Nanobody substitutions against FAD assembly factor SdhE from Rhodospirillales

Target sequence: MSMAADAELEKRRKQLRFRSWHRGTQEADLIIGTFADQNVGSMDATELDLFERVLEIPDPVLYDWIIGNSAPTENMHNKVLDALLSFKYTPNKR

Starting nanobody, numbered sequentially like the target: QVQLVESGGGLVQAGGSLRLSCAASGSTISDKPLGWYRQAPGKQRDFLAVILSDGSTAYADSVKGRFTISRDNAKNTAYLQMNSLKVEDTAVYYCAAAEGGSFGWSYWGQGTQVTVSS

Predicted structure:
Amino acid sequence: MSMAADAELEKRRKQLRFRSWHRGTQEADLIIGTFADQNVGSMDATELDLFERVLEIPDPVLYDWIIGNSAPTENMHNKVLDALLSFKYTPNKR
Amino acid sequence: QVQLVESGGGLVQAGGSLRLSCAASGSTISDKPLGWYRQAPGKQRDFLAVILSDGSTAYADSVKGRFTISRDNAKNTAYLQMNSLKVEDTAVYYCAAAEGGSFGWSYWGQGTQVTVSS
Repeated sequence: MSMAADAELEKRRKQLRFRSWHRGTQEADLIIGTFADQNVGSMDATELDLFERVLEIPDPVLYDWIIGNSAPTENMHNKVLDALLSFKYTPNKR
Repeated sequence: QVQLVESGGGLVQAGGSLRLSCAASGSTISDKPLGWYRQAPGKQRDFLAVILSDGSTAYADSVKGRFTISRDNAKNTAYLQMNSLKVEDTAVYYCAAAEGGSFGWSYWGQGTQVTVSS
């Protein structure tokens, strides 16, 4: 991967971390933002594409999946969404 | 900025089908997540289905396999195909659209009544 491609990837990571912390409710910010802080640094370009798609999901829908009130259909699953839905948020440090 | 108008509701016997339409005006909806909700008397508005800008969909468990959300971007219109209708599906049905990437649903229609008789 070229140095220019690496810099562009890191810019995307910063942008997606910012979007994850600015969801509009404290609960969504904390869960999604903490997930991004812990995972985005190790995502490749394909995984960042998947995460960006996850962040398109309206928060009332996404949050219901996160807390287990409902589940996505099969065609909505991707490995980043599945990781977010399995994520155990630990509030003692954030 | 965006107006949403639902149509296609009415009276139908249990086991029957209806197709609801949600026509948008003011702006295109092709880049926006779209959703359908319903509200029965005395109950909260319940999520039914969402379609993302890339065509991906999700459904509430109560309607999986019976309802299908779709869109026709050329007509600036969303649809909800409802099959195998039950008396419990009786409600006012609402279409919604989100300004992408932000928190909630930004635009709502006024609703269309669906009544399922036994």

All structures and binding effects described here were predicted by computation, and none was measured.

Round 1. P33A shortened a CDR1 residue that rested against target E56 and P58. The predicted effect was neutral, and the starting design remained the current lead. Alanine kept the P58 contact but lost E56, suggesting that the proline ring was dispensable.

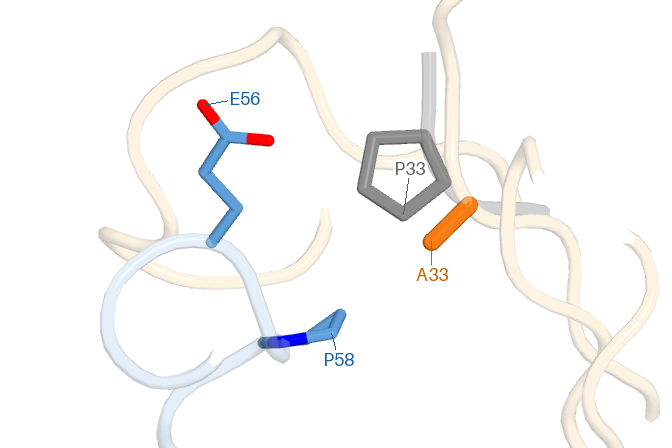
P33A beside target E56 and P58, with the old side chain gray, the new one orange and target residues blue. Throughout, dashed lines are the polar contacts of just the one model drawn; only those that persist from model to model count as bonds in the text.

Round 2. S56G removed a CDR2 side chain that grazed target N75 and M76. This made no appreciable difference to predicted binding, and the lead stood. Glycine brushed the same residues and target R53, so the serine hydroxyl apparently contributed little.

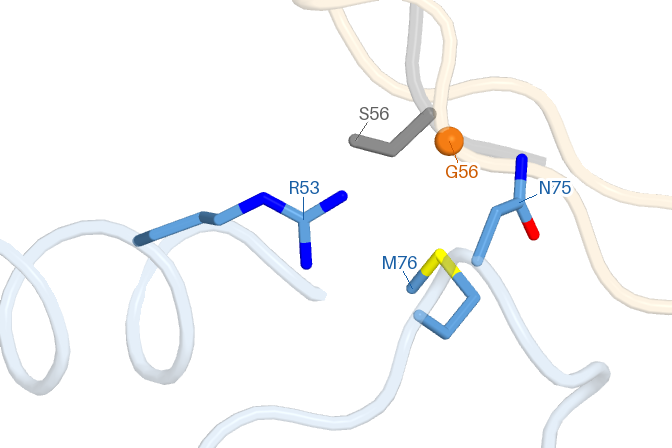
S56G with target R53, N75 and M76.

Round 3. S53Y replaced a CDR2 serine that hydrogen-bonded to target E56 through both backbone and side chain. The predicted effect was negative, and the substitution was dropped. The variant could not be placed reliably on the target. A bulky ring may not fit where serine approached the carboxylate so closely.

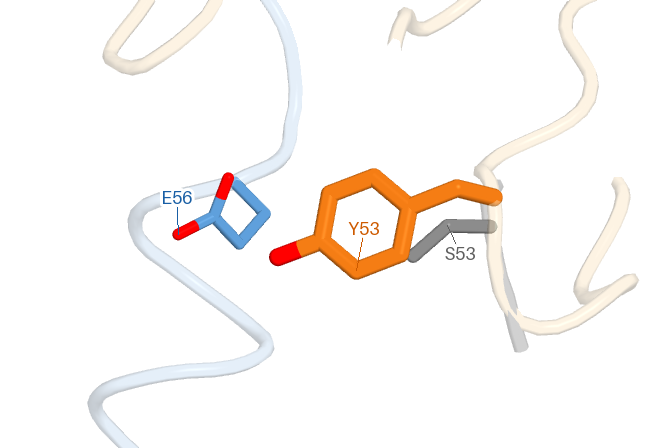
S53Y with target E56.

Round 4. G101A added a methyl group in CDR3, where glycine lightly touched target L55 and E56. The lead was unchanged, as the predicted effect was neutral. Alanine settled against both residues and its backbone hydrogen-bonded to target R23, but these additions brought no evident gain.

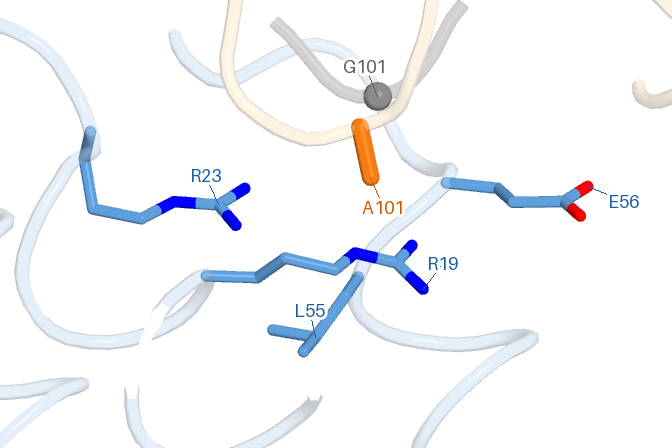
G101A with target R19, R23, L55 and E56.

Round 5. S102H enlarged a CDR3 residue in faint contact with target R23 and D59. Predicted binding stayed about level, and the serine was kept. Histidine made no lasting contact with the target, consistent with a position peripheral to the interface.

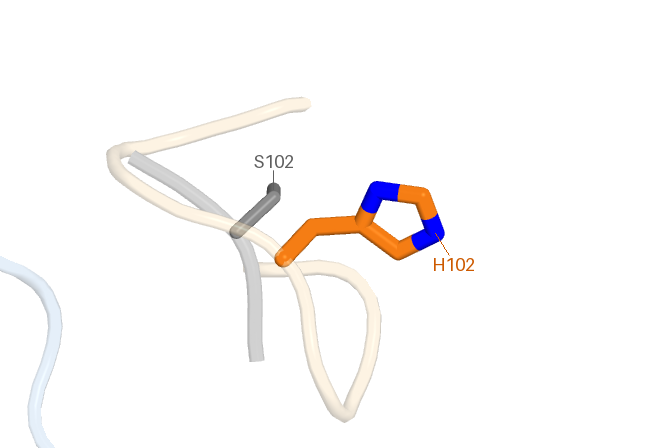
S102H, with no target residue near enough to draw.

Round 6. F103P replaced a CDR3 phenylalanine that lay against target R23 and G24 and shared a backbone-to-backbone hydrogen bond with target D59. The predicted effect was positive, and this variant became the current lead. Proline kept that bond and nestled against R23 and D59. Its ring restricts the backbone and may have held the loop in a shape suited to the bond.

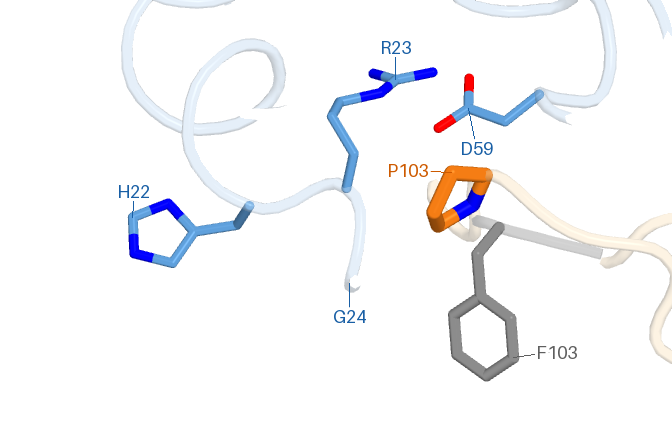
F103P with target H22, R23, G24 and D59.

Round 7. A58P altered a CDR2 alanine that sat against target W65 and M76. A strongly negative predicted effect ruled it out. No dependable binding arrangement emerged. Proline lacks a backbone NH and may have distorted the strand that presents this position to the target.

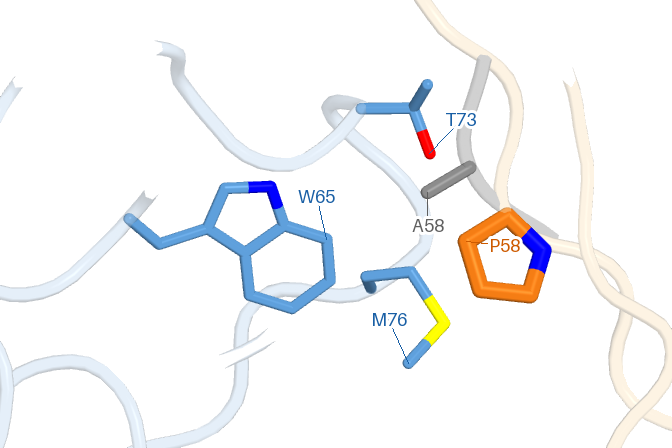
A58P with target W65, T73 and M76.

Round 8. L52A trimmed a CDR2 leucine in contact with target E56, I57 and M76. The predicted effect was negative, so leucine stayed. Alanine had no steady contact, and the binder shifted. Its V50 reached target V61, but its P33 lost contact with target E56 and its S53 lost the hydrogen bonds to that residue. Leucine probably helped seat its neighbors in this orientation.

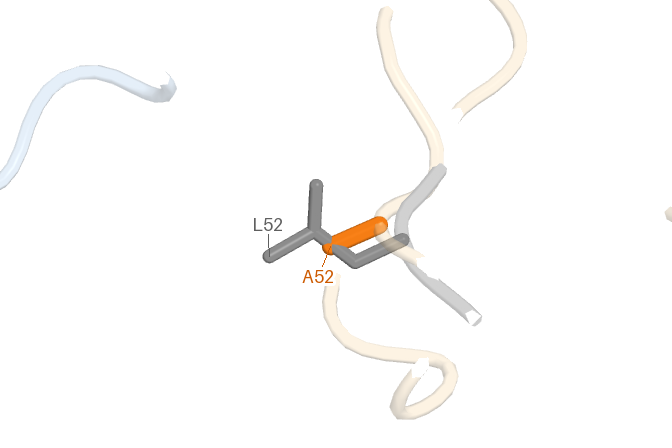
L52A, with the previous binder overlaid on the new pose and no target residue near enough to draw.

Round 9. P33N put a polar amide in place of the CDR1 proline touching target E56 and P58. It was discarded for a large negative predicted effect. Asparagine kept P58 and hydrogen-bonded to the E56 backbone, while binder V50 met target V61 and binder T57 gained a backbone bond to target T73. However, binder L52 lost target E56 and I57, and binder S53 lost its backbone bond to E56. Since alanine had been tolerated, the amide probably disturbed these neighbors.

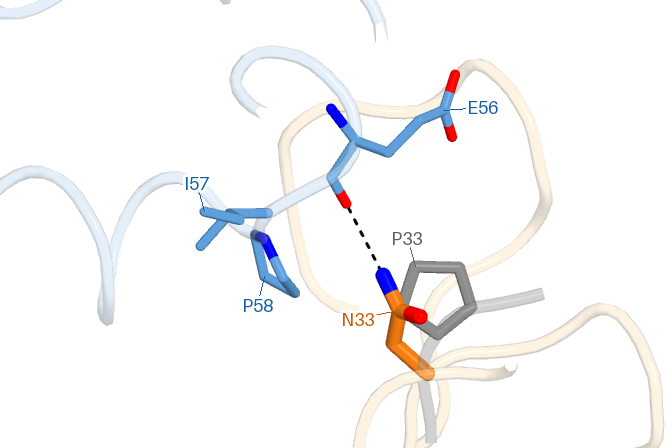
P33N with target E56, I57 and P58.

Round 10. L52K introduced a positive charge at the leucine contacting target E56, I57 and M76. The predicted effect was neutral, and the lead was retained. The binder adopted a different pose, with lysine against target P58. Nearby acidic target residues may have accommodated the charge, but lysine did not reproduce leucine's role.

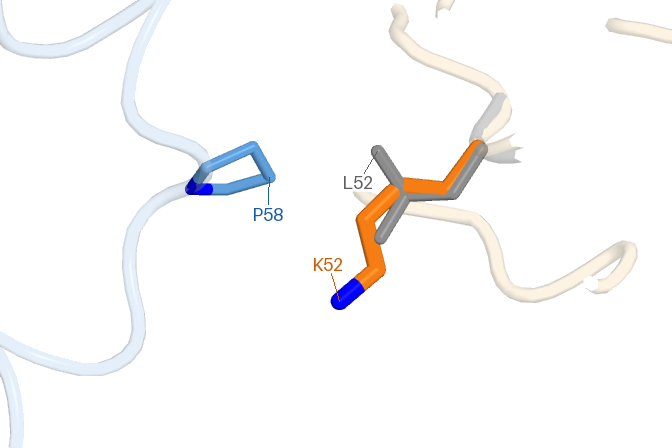
L52K with target P58, the previous binder overlaid on the new pose.

Round 11. S53N exchanged the serine hydrogen-bonded to target E56 for a larger polar residue. The predicted effect came out negative, leaving the lead in place. Asparagine held no stable contact. Binder P33 and L52 lost target E56, and binder Y59 lost its backbone bond to target T73 while binder T57 gained one. Together with tyrosine, this suggested that the site needed serine's small size as well as its polarity.

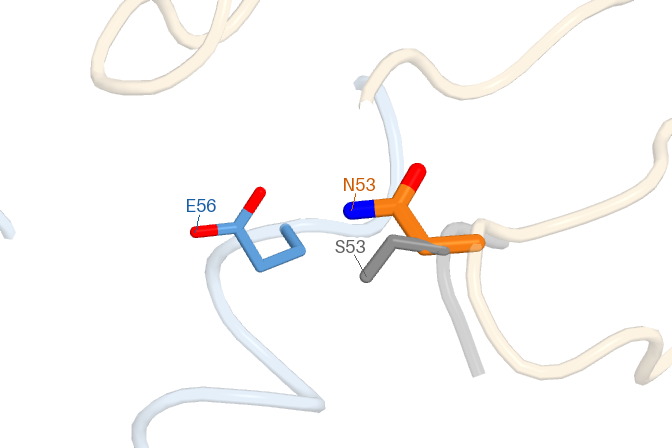
S53N with target E56.

Round 12. G104S added a side chain to a CDR3 glycine that skimmed target P60. With a negative predicted effect, it was not kept. Serine formed no persistent target contact. So small a contact loss hardly explained the result, and the loop may have needed glycine's backbone freedom.

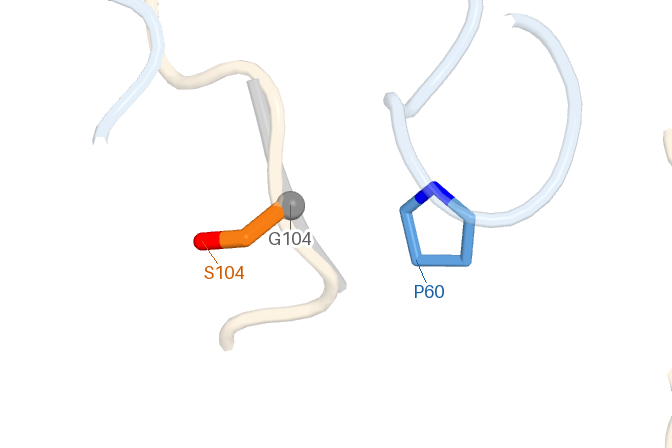
G104S with target P60.

Round 13. L52E placed a negative charge at the leucine touching target E56, I57 and M76. The predicted effect was strongly negative, and the lead stayed. The complex could not be modelled with confidence. Repulsion from target E56, added to lost nonpolar contact, could explain why glutamate fared so much worse than lysine.

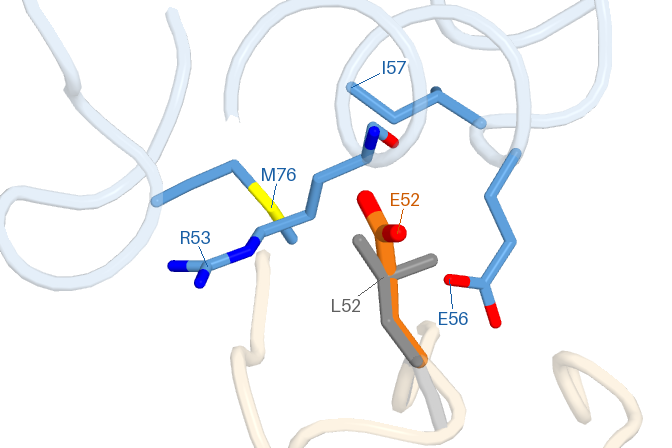
L52E overlaid on the earlier design's pose, with target R53, E56, I57 and M76.

Round 14. L52Y put an aromatic ring at the same leucine, beside target E56, I57 and M76. Its predicted effect was markedly negative, and it was set aside. The binder took another pose, with tyrosine against target P58. The rigid ring probably fitted leucine's site poorly and adapted to a new orientation less readily than flexible lysine.

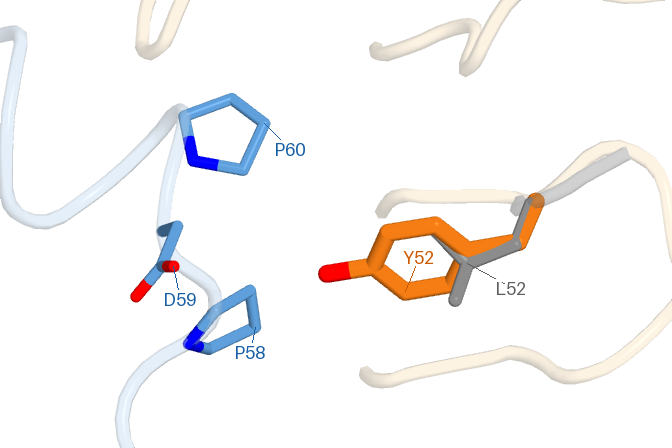
L52Y with target P58, D59 and P60, the previous binder overlaid on the new pose.

Round 15. G104I placed a branched nonpolar side chain at the glycine near target P60. The predicted effect was negative, and glycine remained. Isoleucine found no consistent partner on the target. Polar and nonpolar replacements had now both cost predicted binding, pointing to a requirement of loop shape.

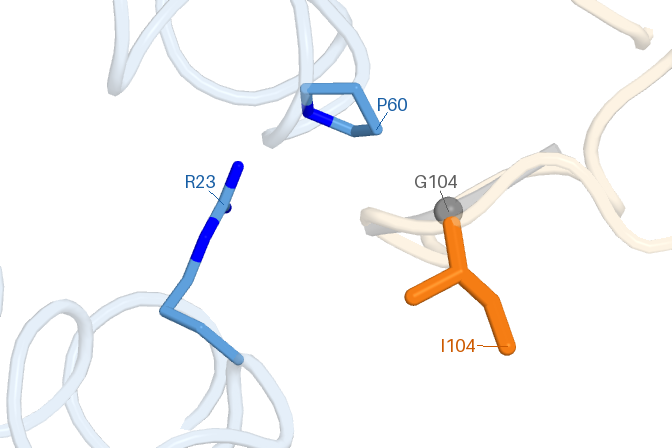
G104I with target R23 and P60.

Round 16. S56I replaced the CDR2 serine that, in the current lead, lay against target M76. A positive predicted effect made this the new lead, carrying F103P+S56I. Isoleucine contacted both M76 and target R53. It probably covered the methionine and the nonpolar stretch of the arginine better than serine or glycine could.

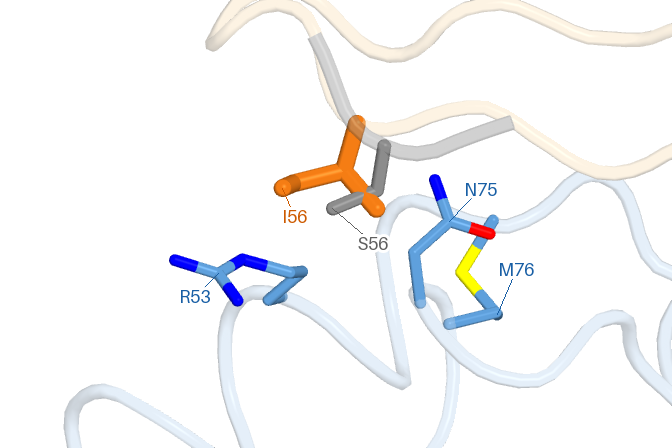
S56I with target R53, N75 and M76.

Round 17. Y59G removed the ring from a CDR2 residue whose backbone hydrogen-bonded to target T73. The predicted effect was neutral, and tyrosine was retained. Glycine only brushed T73, suggesting that neither the ring nor that bond was essential.

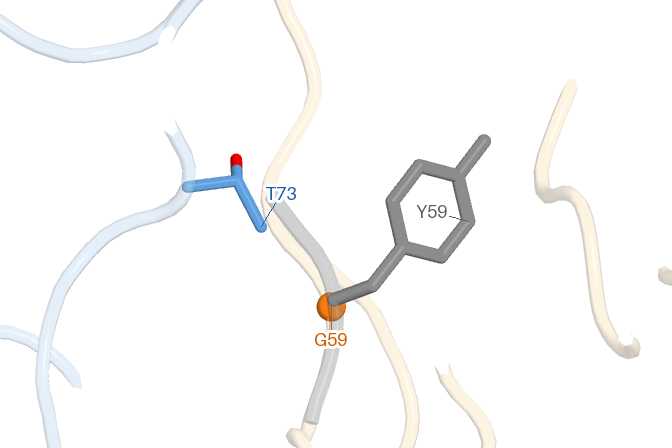
Y59G with target T73.

Round 18. A58S added a hydroxyl to the alanine against target W65 and M76. The predicted effect was positive, and the substitution joined the lead. Serine preserved those contacts and hydrogen-bonded to the backbone and side chain of target T73, although binder T57 lost its hydrogen bonds to target N75. Unlike proline, serine probably left the strand intact while offering the target loop a polar partner.

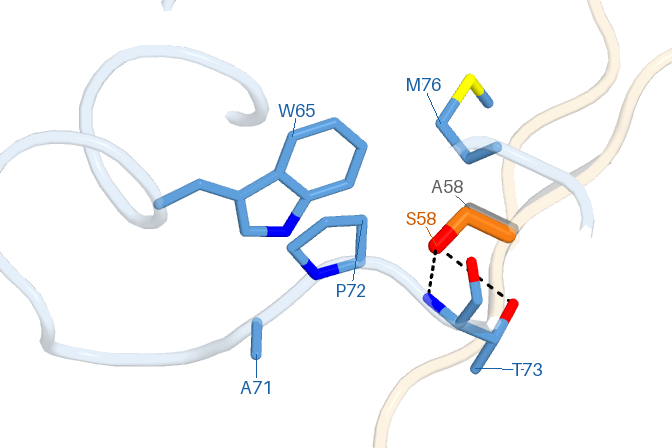
A58S with target W65, A71, P72, T73 and M76.

The best design carried S56I+A58S+F103P. Its predicted binding was far better than that of the start, and its interface was modelled with confidence.

Final sequence: QVQLVESGGGLVQAGGSLRLSCAASGSTISDKPLGWYRQAPGKQRDFLAVILSDGITSYADSVKGRFTISRDNAKNTAYLQMNSLKVEDTAVYYCAAAEGGSPGWSYWGQGTQVTVSS

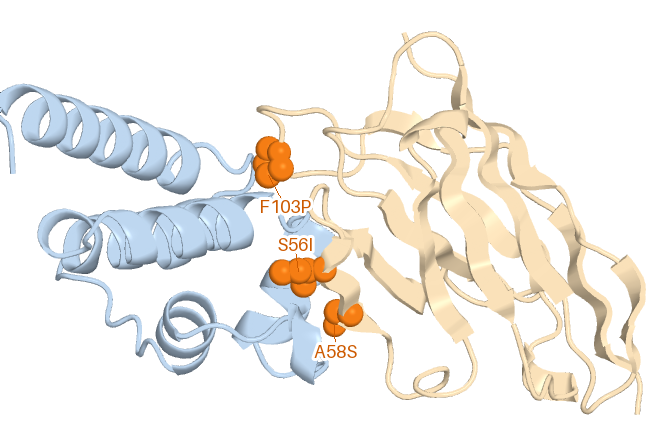
The final complex, with the target pale blue, the binder pale orange and side chains that differ from the start as orange spheres.

On this target, the predictions favor a CDR2 of closely fitting side chains. Binder position 52 suits leucine, against target R53, E56, I57 and M76, and position 53 suits a small serine that hydrogen-bonds to target E56. Position 56 benefits from a branched nonpolar group over target R53 and M76. Position 58 benefits from a small hydroxyl that reaches target T73 while staying against W65 and M76. In CDR3, the predictions favor proline at 103, with its backbone bonded to target D59, and glycine at 104. Binder position 33 accepts proline or alanine against target P58.

The final model also includes a salt bridge from binder D54 to target R53, and contacts from binder F47 to target V61, binder K64 to target T73, and binder W105 to target P58 and P60. These positions were never varied, so their importance is untested.

The predictions disfavor asparagine at binder position 33, alanine, glutamate or tyrosine at 52, larger residues at 53, proline at 58 and added side chains at 104. The substitutions tried at 59, 101 and 102 made little predicted difference. As G101A and P33N showed, a new hydrogen bond alone does not ensure a predicted gain, particularly when neighboring contacts are lost.